# Mutational analysis of a nanobody against a DUF7700 domain-containing protein

The target was a DUF7700 domain-containing protein from a Gammaproteobacteria bacterium.

Target sequence: MPADTTTLDMIEAGDLLFAVEYRHVGSEEGPSVHVFGEIDGTQEEILRFDCFNKAPHYHYGFSYIDQPAIPIDTTAVGDPLEWVCGRIQKRLPEMLTKAGAPMLSASCDPERLEEVAVTLEKRAHELTLDSS

Starting nanobody, numbered sequentially along the chain: QVQLQESGGGLVQAGGSLRLSCAASGNIYSISYAGWYRQAPGKEREFVAGISSSGRTYYADSVKGRFTISRDNAKNTVYLQMNSLKPEDTAVYYCAVIVYLDSNSGSKKAYWGQGTQVTVSS

Here is the predicted structure of the unmutated complex.
């Protein structure tokens, strides 16, 4: 089931759109950070980072039908949300390439992505505060 | 069980300064995020300032350059230095924290303080 983007406040960086929402999935909950891009006229979820309180993980969405979870190793990286926002700020072109969408790397302006990452992190914290 | 205690509010003339404190007590491993929010009568609660575990700070445009958030991790205390206060800063100020209750990421919890009144007279 694709994300319902009609209710999310989108943050634009070129051809990329970013959003964050708070999700409850089974016994897990936390901020989910979405990265969307336009591929051949269709808006696709390229990456989703589920910064859940249990088993935080992320998915590449664009290149396959089933999205296997890739763990975020909190022992190695610390806080999942801060790690994710750092990835968006500094490593997004590499992740887009791995997701099968290297053409979207032209939208990765470092100064704009820093603004995006800061905004996403702030929103995620506020959503977490409101969910309690 | 975690509790937050705000202090430092009060009545001050425009142009003055106040320093708010938010002391977190209870079974806390560390503070992941802390923020200050405010609510004026008849208005929705709004964000004022925040600070992450790595020390990154965030400010609402209306307070940028006048307010400074900081934290003392040894005391589990968060501060808001408010300078150049204006009547529109009048509100109840709430501290909010996201804490780790233990050393794993699954123990994060959010807590809110009871609020402290700040009144800025013209």
């Amino acid at each position: 089931m694709p994300a319902d983007t009609t209710t999310l406040d989108m943050i634009e960086a070129g051809d990329l759109l970013f959003a964050v929402e708070y999700r409850h999935v089974g016994s897990e909950e936390g901020p989910s950070v979405h990265v969307f891009g336009e591929i051949d006229g269709t808006q696709e979820e390229i990456l989703r980072f589920d910064c859940f309180n249990k088993a935080p993980h992320y998915h590449y969405g664009f290149s396959y039908i089933d999205q296997p979870a890739i763990p975020i190793d909190t022992t190695a990286v610390g806080d999942p949300l801060e790690w994710v926002c750092g990835r968006i700020q500094k490593r997004l072109p590499e992740m887009l390439t791995k997701a099968g969408a290297p053409m979207l790397s032209a939208s990765c302006d470092p100064e704009r992505l820093e603004e995006v990452a800061v905004t996403l992190e702030k929103r995620a914290h506020e959503l977490t505060l409101d969910s309690s | 069980q975690v509790q937050l205690q705000e202090s430092g509010g009060g009545l001050v003339q425009a142009g003055g300064s106040l320093r708010l404190s938010c002391a977190a007590s209870g079974n806390i491993y560390s503070i992941s995020y802390a923020g200050w929010y405010r609510q004026a009568p008849g208005k929705e609660r709004e964000f004022v300032a925040g600070i992450s575990s790595s020390g990154r700070t965030y400010y609402a445009d209306s307070v940028k350059g006048r307010f400074t958030i900081s934290r003392d991790n040894a005391k589990n205390t968060v501060y808001l230095q408010m300078n150049s206060l204006k009547p529109e800063d009048t509100a109840v100020y709430y501290c909010a924290v996201i804490v780790y209750l233990d050393s794993n990421s699954g123990s994060k919890k959010a807590y809110w303080g009871q609020g402290t009144q700040v009144t800025v007279s013209s």

All structures and binding effects described here were computed, and none was measured.

## 1. Y33→S + S53→Y

In the starting design, the first template, CDR1 residue Y33 lay against the target's H125 and L129, while S53 in CDR2 hydrogen-bonded to target E82. Predicted binding was far weaker for the mutant. It could not be placed reliably on the target. Losing the ring or crowding E82 could each have been responsible.

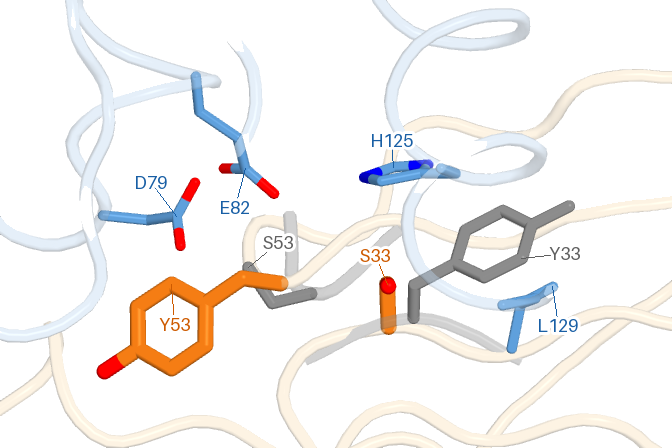
S53→Y and Y33→S near target D79, E82, H125 and L129, with old side chains gray, new ones orange and target residues blue. In every panel, a dashed line is a polar contact in that particular model; the description keeps to bonds found in a majority of the models.

## 2. S52→G

S52 in CDR2 only grazed the target's E82 and E121. Removing its side chain was predicted to be harmless, and the template was retained. Glycine stayed marginally near E82, while binder S54 lost its hydrogen bond to that glutamate, a bond that was apparently dispensable.

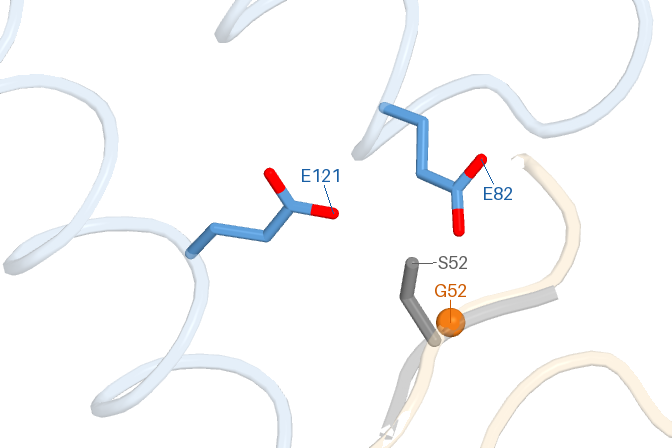
S52→G beside target E82 and E121.

## 3. Y100→W

Y100 in CDR3 formed a hydrogen bond with target D79. Computed binding hardly moved, so tyrosine stayed. The tryptophan rested on target P80 instead, suggesting that a nonpolar contact roughly compensated for the lost bond.

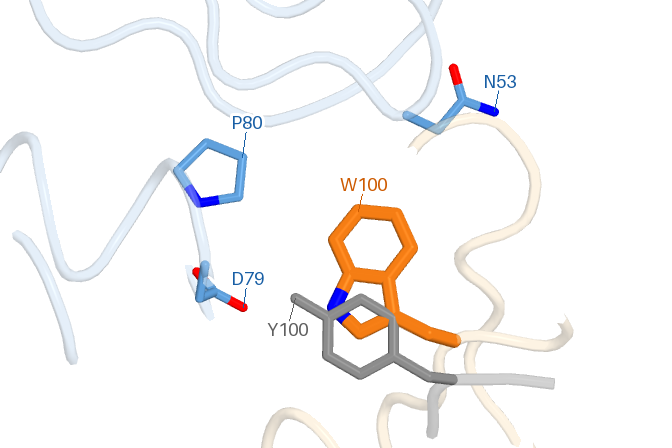
Y100→W with target N53, D79 and P80.

## 4. Y33→V

This mutation shortened the CDR1 residue that spanned target H125 and L129. The mutant was inferior by the score and was discarded. Valine reached only H125. Binder Y58 lost its packing against E121 and K122, and G106 its backbone bond to target N53, although S105 gained contact with G78. The large ring probably helped seat the whole binder.

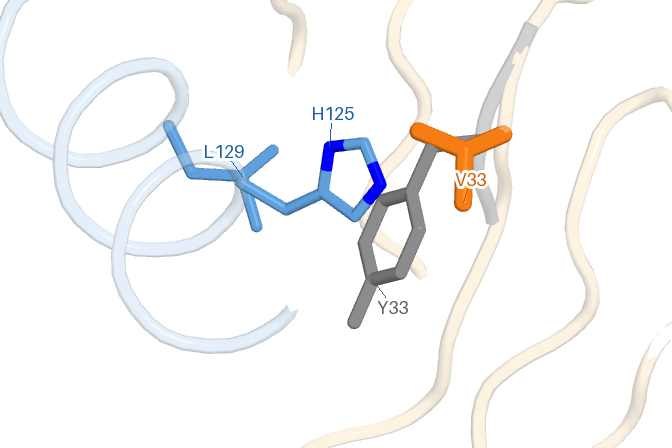
Y33→V facing target H125 and L129.

## 5. S53→R + A96→V

S53 bonded to target E82 through both backbone and side chain, and A96 in CDR3 touched target L129. Enlarging both was computed to be highly unfavorable. No trustworthy complex emerged. Arginine might seem a natural partner for glutamate, but either site may have lacked room.

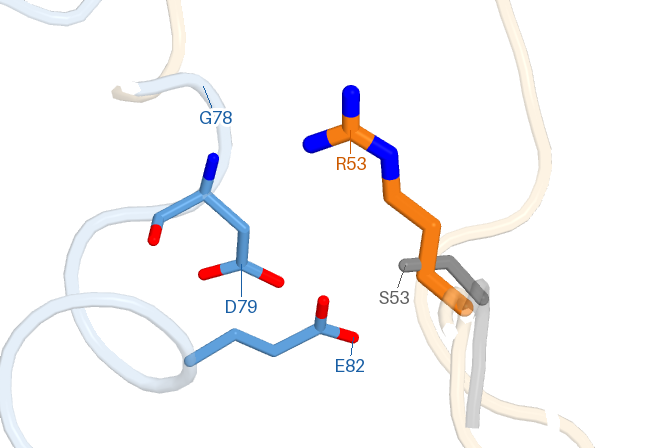
S53→R near target G78, D79 and E82.

## 6. S105→Y

S105 in CDR3 made only glancing contact with the target's N53, P56 and T74. With tyrosine there, predicted binding was stronger, and this mutant became the template.

The ring lay across target T74, G78 and D79. Binder Y100 now also leaned on D79, the N104 backbone bonded to T74, and Y37 bonded to E126. The added surface contact seemingly outweighed several losses: the salt bridge from K108 to target D79, the G106 bond to N53, and Y58's packing against E121.

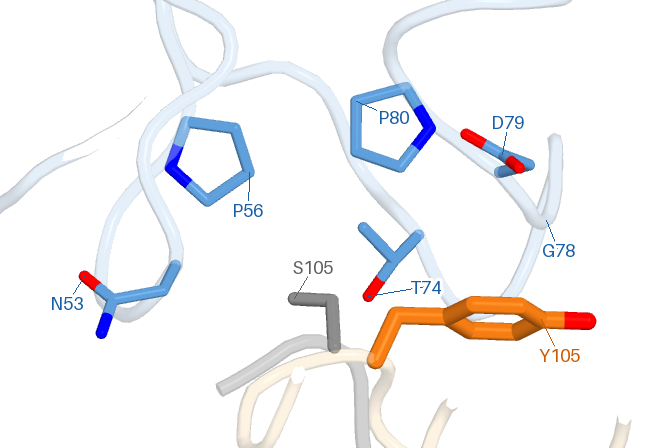
S105→Y among target N53, P56, T74, G78, D79 and P80.

## 7. Y105→E

Y105 covered target T74, G78 and D79. Computed binding went down with glutamate, so tyrosine was kept. The new side chain met target P56 instead. Binder Y37, Y100 and N104 lost their recent gains, and the return of the G106 bond and the R45 and K108 salt bridges did not compensate. A carboxylate was probably ill suited to the surface around acidic D79.

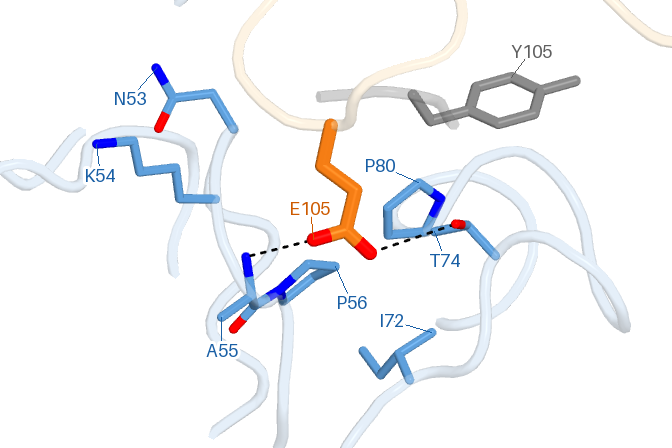
Y105→E with target N53, K54, A55, P56, I72, T74 and P80.

## 8. Y33→S + V97→I + N104→H

Y33 contacted target H125 and L129, V97 in CDR3 brushed L129, and the N104 backbone bonded to target T74. The combination was predicted to be very harmful, and its binding mode was uncertain. Y33→S was a likely contributor, given mutants 1 and 4, but was never tested alone.

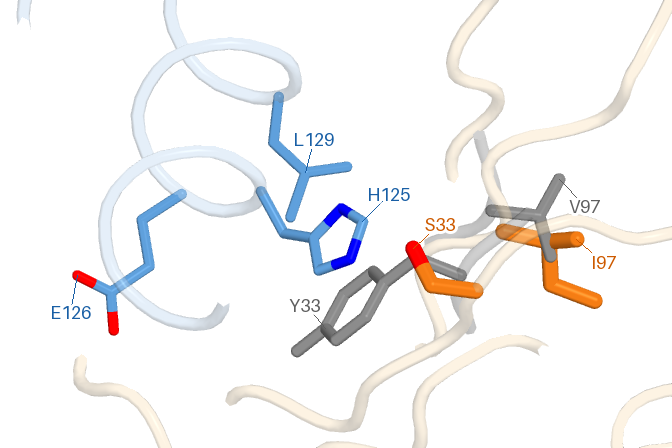
Y33→S and V97→I near target H125, E126 and L129.

## 9. S54→D + G106→Q + A110→L

S54 lay at the edge of target E82, G106 skimmed target N53, and A110 in CDR3 sat against L129. The mutant was far inferior by the score. With no dependable model of the complex, the cause remained open. Repulsion between aspartate and E82 was plausible, as was crowding by the larger side chains.

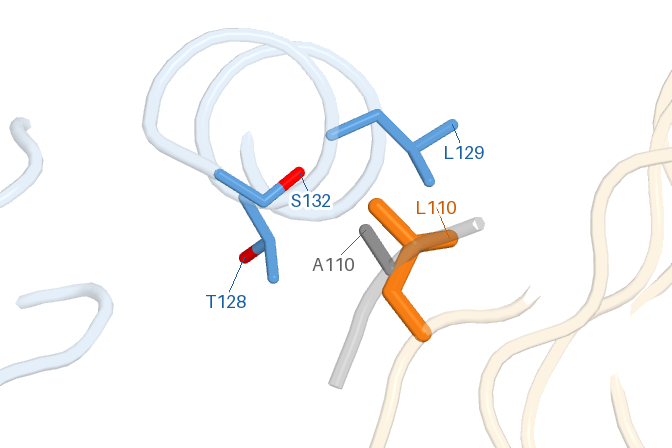
A110→L beside target T128, L129 and S132.

## 10. I28→F + S54→G + A110→G

I28 in CDR1 had no lasting contact with the target, S54 scarcely reached E82, and A110 touched L129. Together the mutations were predicted to be helpful, and all were carried forward.

F28 remained off the interface and G54 marginal, but the G110 backbone bonded to target S132. Salt bridges from binder R45 to D130 and K108 to D79 returned. Meanwhile S32 lost a bond to target D79, Y33 left L129, and Y105 left T74. Removing the methyl at 110 may have allowed a closer backbone approach, though no mutant isolated this.

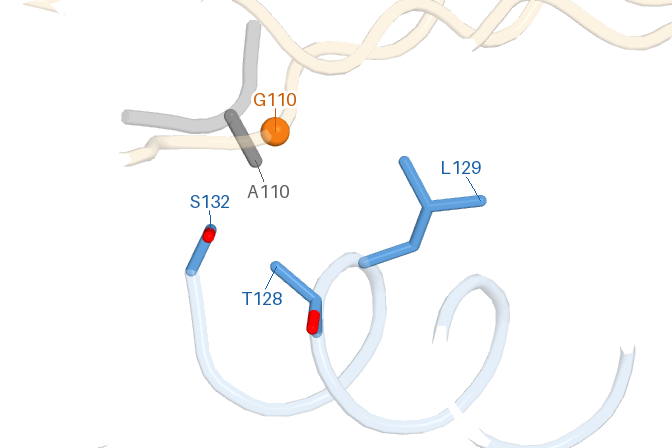
A110→G with target T128, L129 and S132.

## 11. Y33→F + S52→H + Y105→F

In the new template, Y33 rested on target H125 and Y105 on G78, with S52 loosely near E82 and E121. Predicted binding was essentially unchanged, and the template stood.

Both phenylalanines preserved the tyrosine contacts, suggesting that the hydroxyls mattered little. H52 bonded to target E121 and touched H125, and binder S32, R45 and W112 gained polar contacts. These gains may have been offset as S53 lost a bond to E82 and R56 left V118.

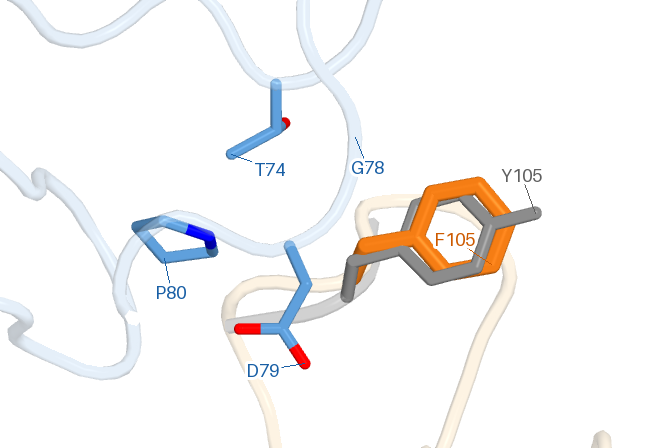
Y105→F near target T74, G78, D79 and P80.

## 12. R56→K + Y58→A + Y105→Q

In CDR2, R56 bonded to target Q89, touched V118 and formed a salt bridge with E121. Y58 met V118 and bonded to E121, while Y105 lay on G78. The mutant was comparable by the score and was not adopted.

Neither K56 nor A58 held a persistent contact, whereas Q105 lay against target G78 and D79 and bonded to the D79 backbone. Glutamine may have compensated, or the CDR2 contacts may have contributed less than their appearance suggested.

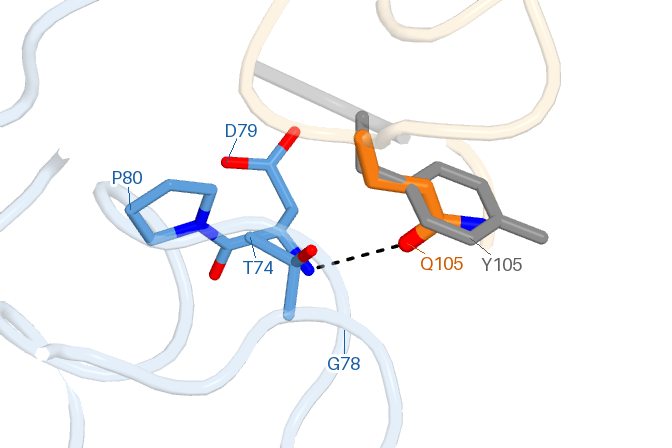
Y105→Q with target T74, G78, D79 and P80.

## 13. Y105→S + K108→Y

Y105 covered target G78, and K108 in CDR3 paired with D79. Computed binding went down sharply, and the template was kept. Serine came only faintly near target N53 and T74, while Y108 settled against N53. Giving up both the surface contact and the charge pair probably loosened CDR3's hold on the G78–D79 loop.

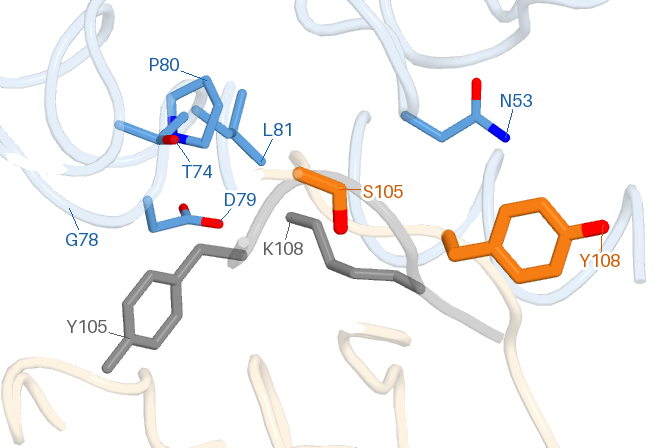
K108→Y and Y105→S among target N53, T74, G78, D79, P80 and L81.

## 14. Y105→P + G106→R

Y105 sat on target G78, while G106 made slight contact with F52, N53 and P80. The pair was computed to be neutral and was not retained. Proline touched target T74, G78 and D79, again suggesting that 105 need not be aromatic. Arginine stretched across target N53, K54, P56, T74 and P80 and bonded to the K54 backbone. The contacts did not explain the absence of a gain.

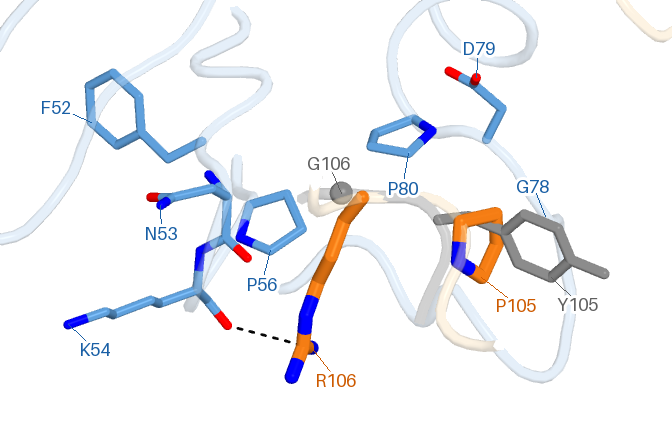
G106→R and Y105→P with target F52, N53, K54, P56, G78, D79 and P80.

## 15. G54→S + Y111→R

G54 and CDR3 residue Y111 were peripheral to target E82 and L129, respectively. The mutations were predicted to be harmless, leaving the template in place. Both new residues stayed peripheral, though binder R45 lost its salt bridge to D130 and R56 its contact with V118. Glycine at 54 therefore seemed unlikely to explain mutant 10.

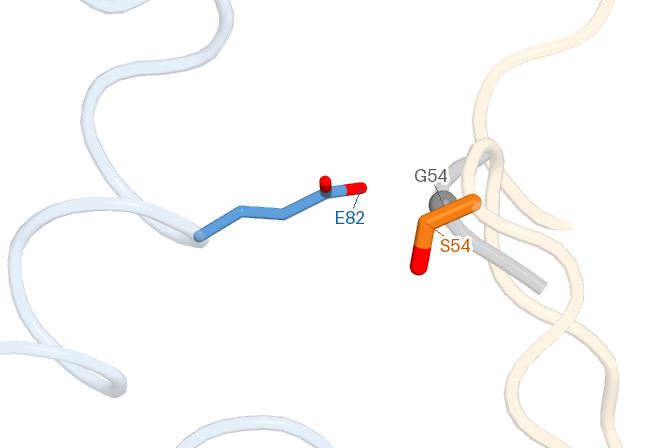
G54→S next to target E82.

## 16. Y58→F + G106→A

Y58 touched target V118 and E121 and hydrogen-bonded to the latter, while G106 hovered near F52, N53 and P80. This mutant was superior by the score and replaced the template.

F58 gave up the bond but lay against target V118, E121, K122 and H125, and A106 nestled against N53, P56 and P80. Closer nonpolar packing probably helped, with the ring meeting the carbon portions of charged side chains and the methyl meeting prolines. The individual contributions were not separated.

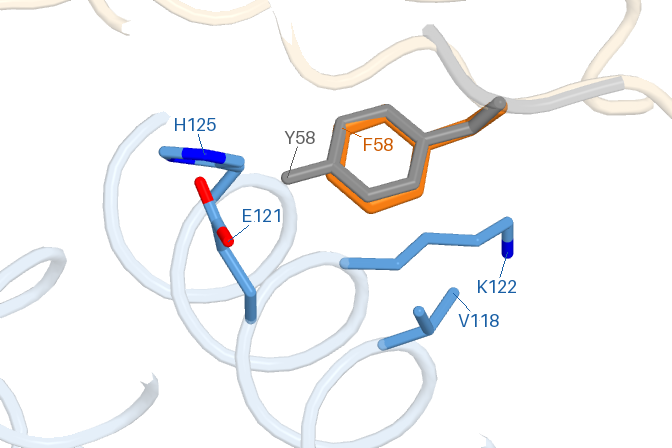
Y58→F against target V118, E121, K122 and H125.

## 17. S53→R + Y100→L + N104→D

S53 was hydrogen-bonded to target E82, Y100 leaned on and bonded to D79, and the N104 backbone bonded to T74. Predicted binding was weaker, so the mutant was dropped. R53 scarcely reached E82 and L100 had no stable partner, although D104 kept the backbone bond and Y105 gained contact with D79. Losing the bonds to both acidic residues was the likeliest cause.

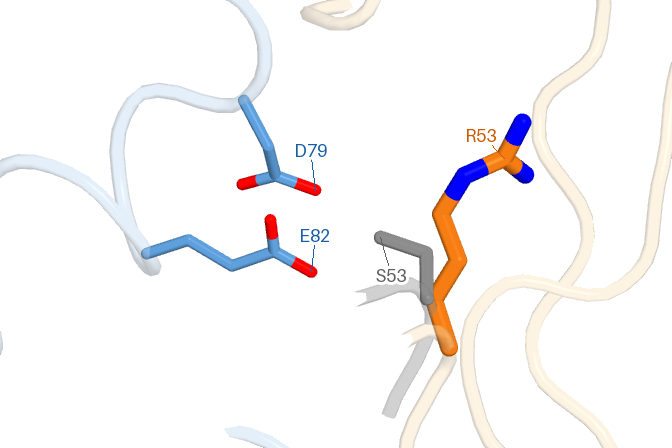
S53→R near target D79 and E82.

## 18. F58→H + A106→D

F58 spanned target V118, E121, K122 and H125, and A106 fitted against N53, P56 and P80. The substitutions were computed to be unfavorable and were rejected. Histidine retained only V118, aspartate lost P80, and binder Y37 no longer bonded to E126. Either polar replacement may have suited its largely nonpolar contacts poorly.

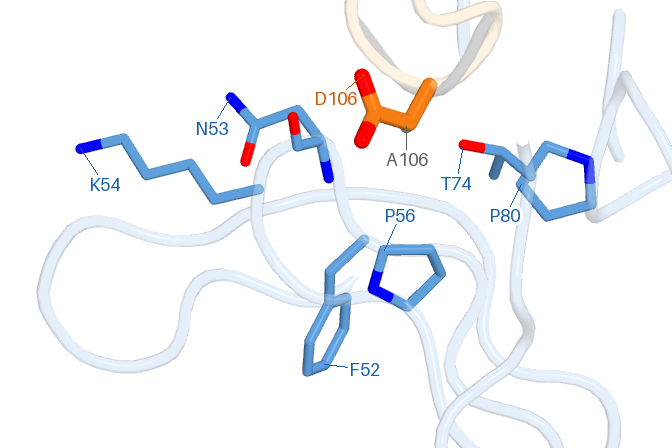
A106→D with target F52, N53, K54, P56, T74 and P80.

## The final design and the target's preferences

Mutant 16 was the best design, carrying I28→F + S54→G + Y58→F + S105→Y + G106→A + A110→G. Its predicted binding was far stronger than that of the starting design, and its interface was modelled with confidence.

Final sequence: QVQLQESGGGLVQAGGSLRLSCAASGNFYSISYAGWYRQAPGKEREFVAGISSGGRTFYADSVKGRFTISRDNAKNTVYLQMNSLKPEDTAVYYCAVIVYLDSNYASKKGYWGQGTQVTVSS

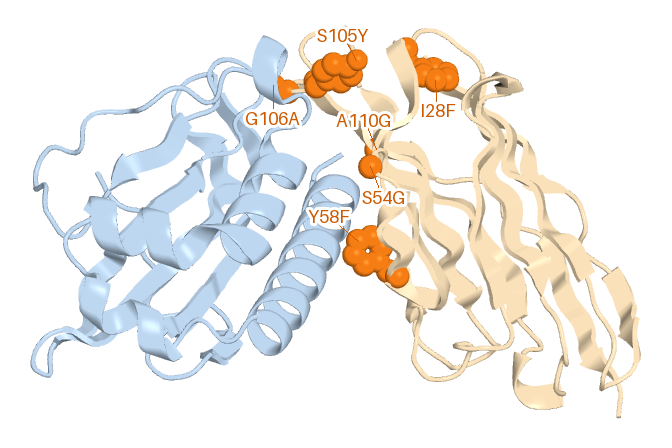
The whole final complex, with the target pale blue, the binder pale orange and side chains that differ from the start as orange spheres.

Along the target's V118–L129 helix, the predictions favored an aromatic ring at binder position 33 against H125 and, less certainly, phenylalanine at 58. Binder Y37, A96, I98 and W112 surrounded L129, and F47 met K122, although their individual importance was not established. Glycine at 110 accompanied a backbone bond to S132.

At the target's acidic residues, the predictions favored keeping serine at 53 for E82 and a large ring at 100 near D79 and P80, with K108 supplying a salt bridge to D79. Position 105 was best served by an uncharged side chain able to lie against target G78: tyrosine gave the isolated gain, and phenylalanine, glutamine and proline were tolerated in combinations. Alanine at 106 suited the surface formed by target N53, P56 and P80.

The predictions argued against shrinking binder residue 33 or placing glutamate at 105. On evidence from combined mutations only, they also discouraged bulky residues at 53 or 110, aspartate at 54 or 106, and removing Y105 and K108 together. Extra hydrogen bonds and salt bridges did not reliably raise computed binding.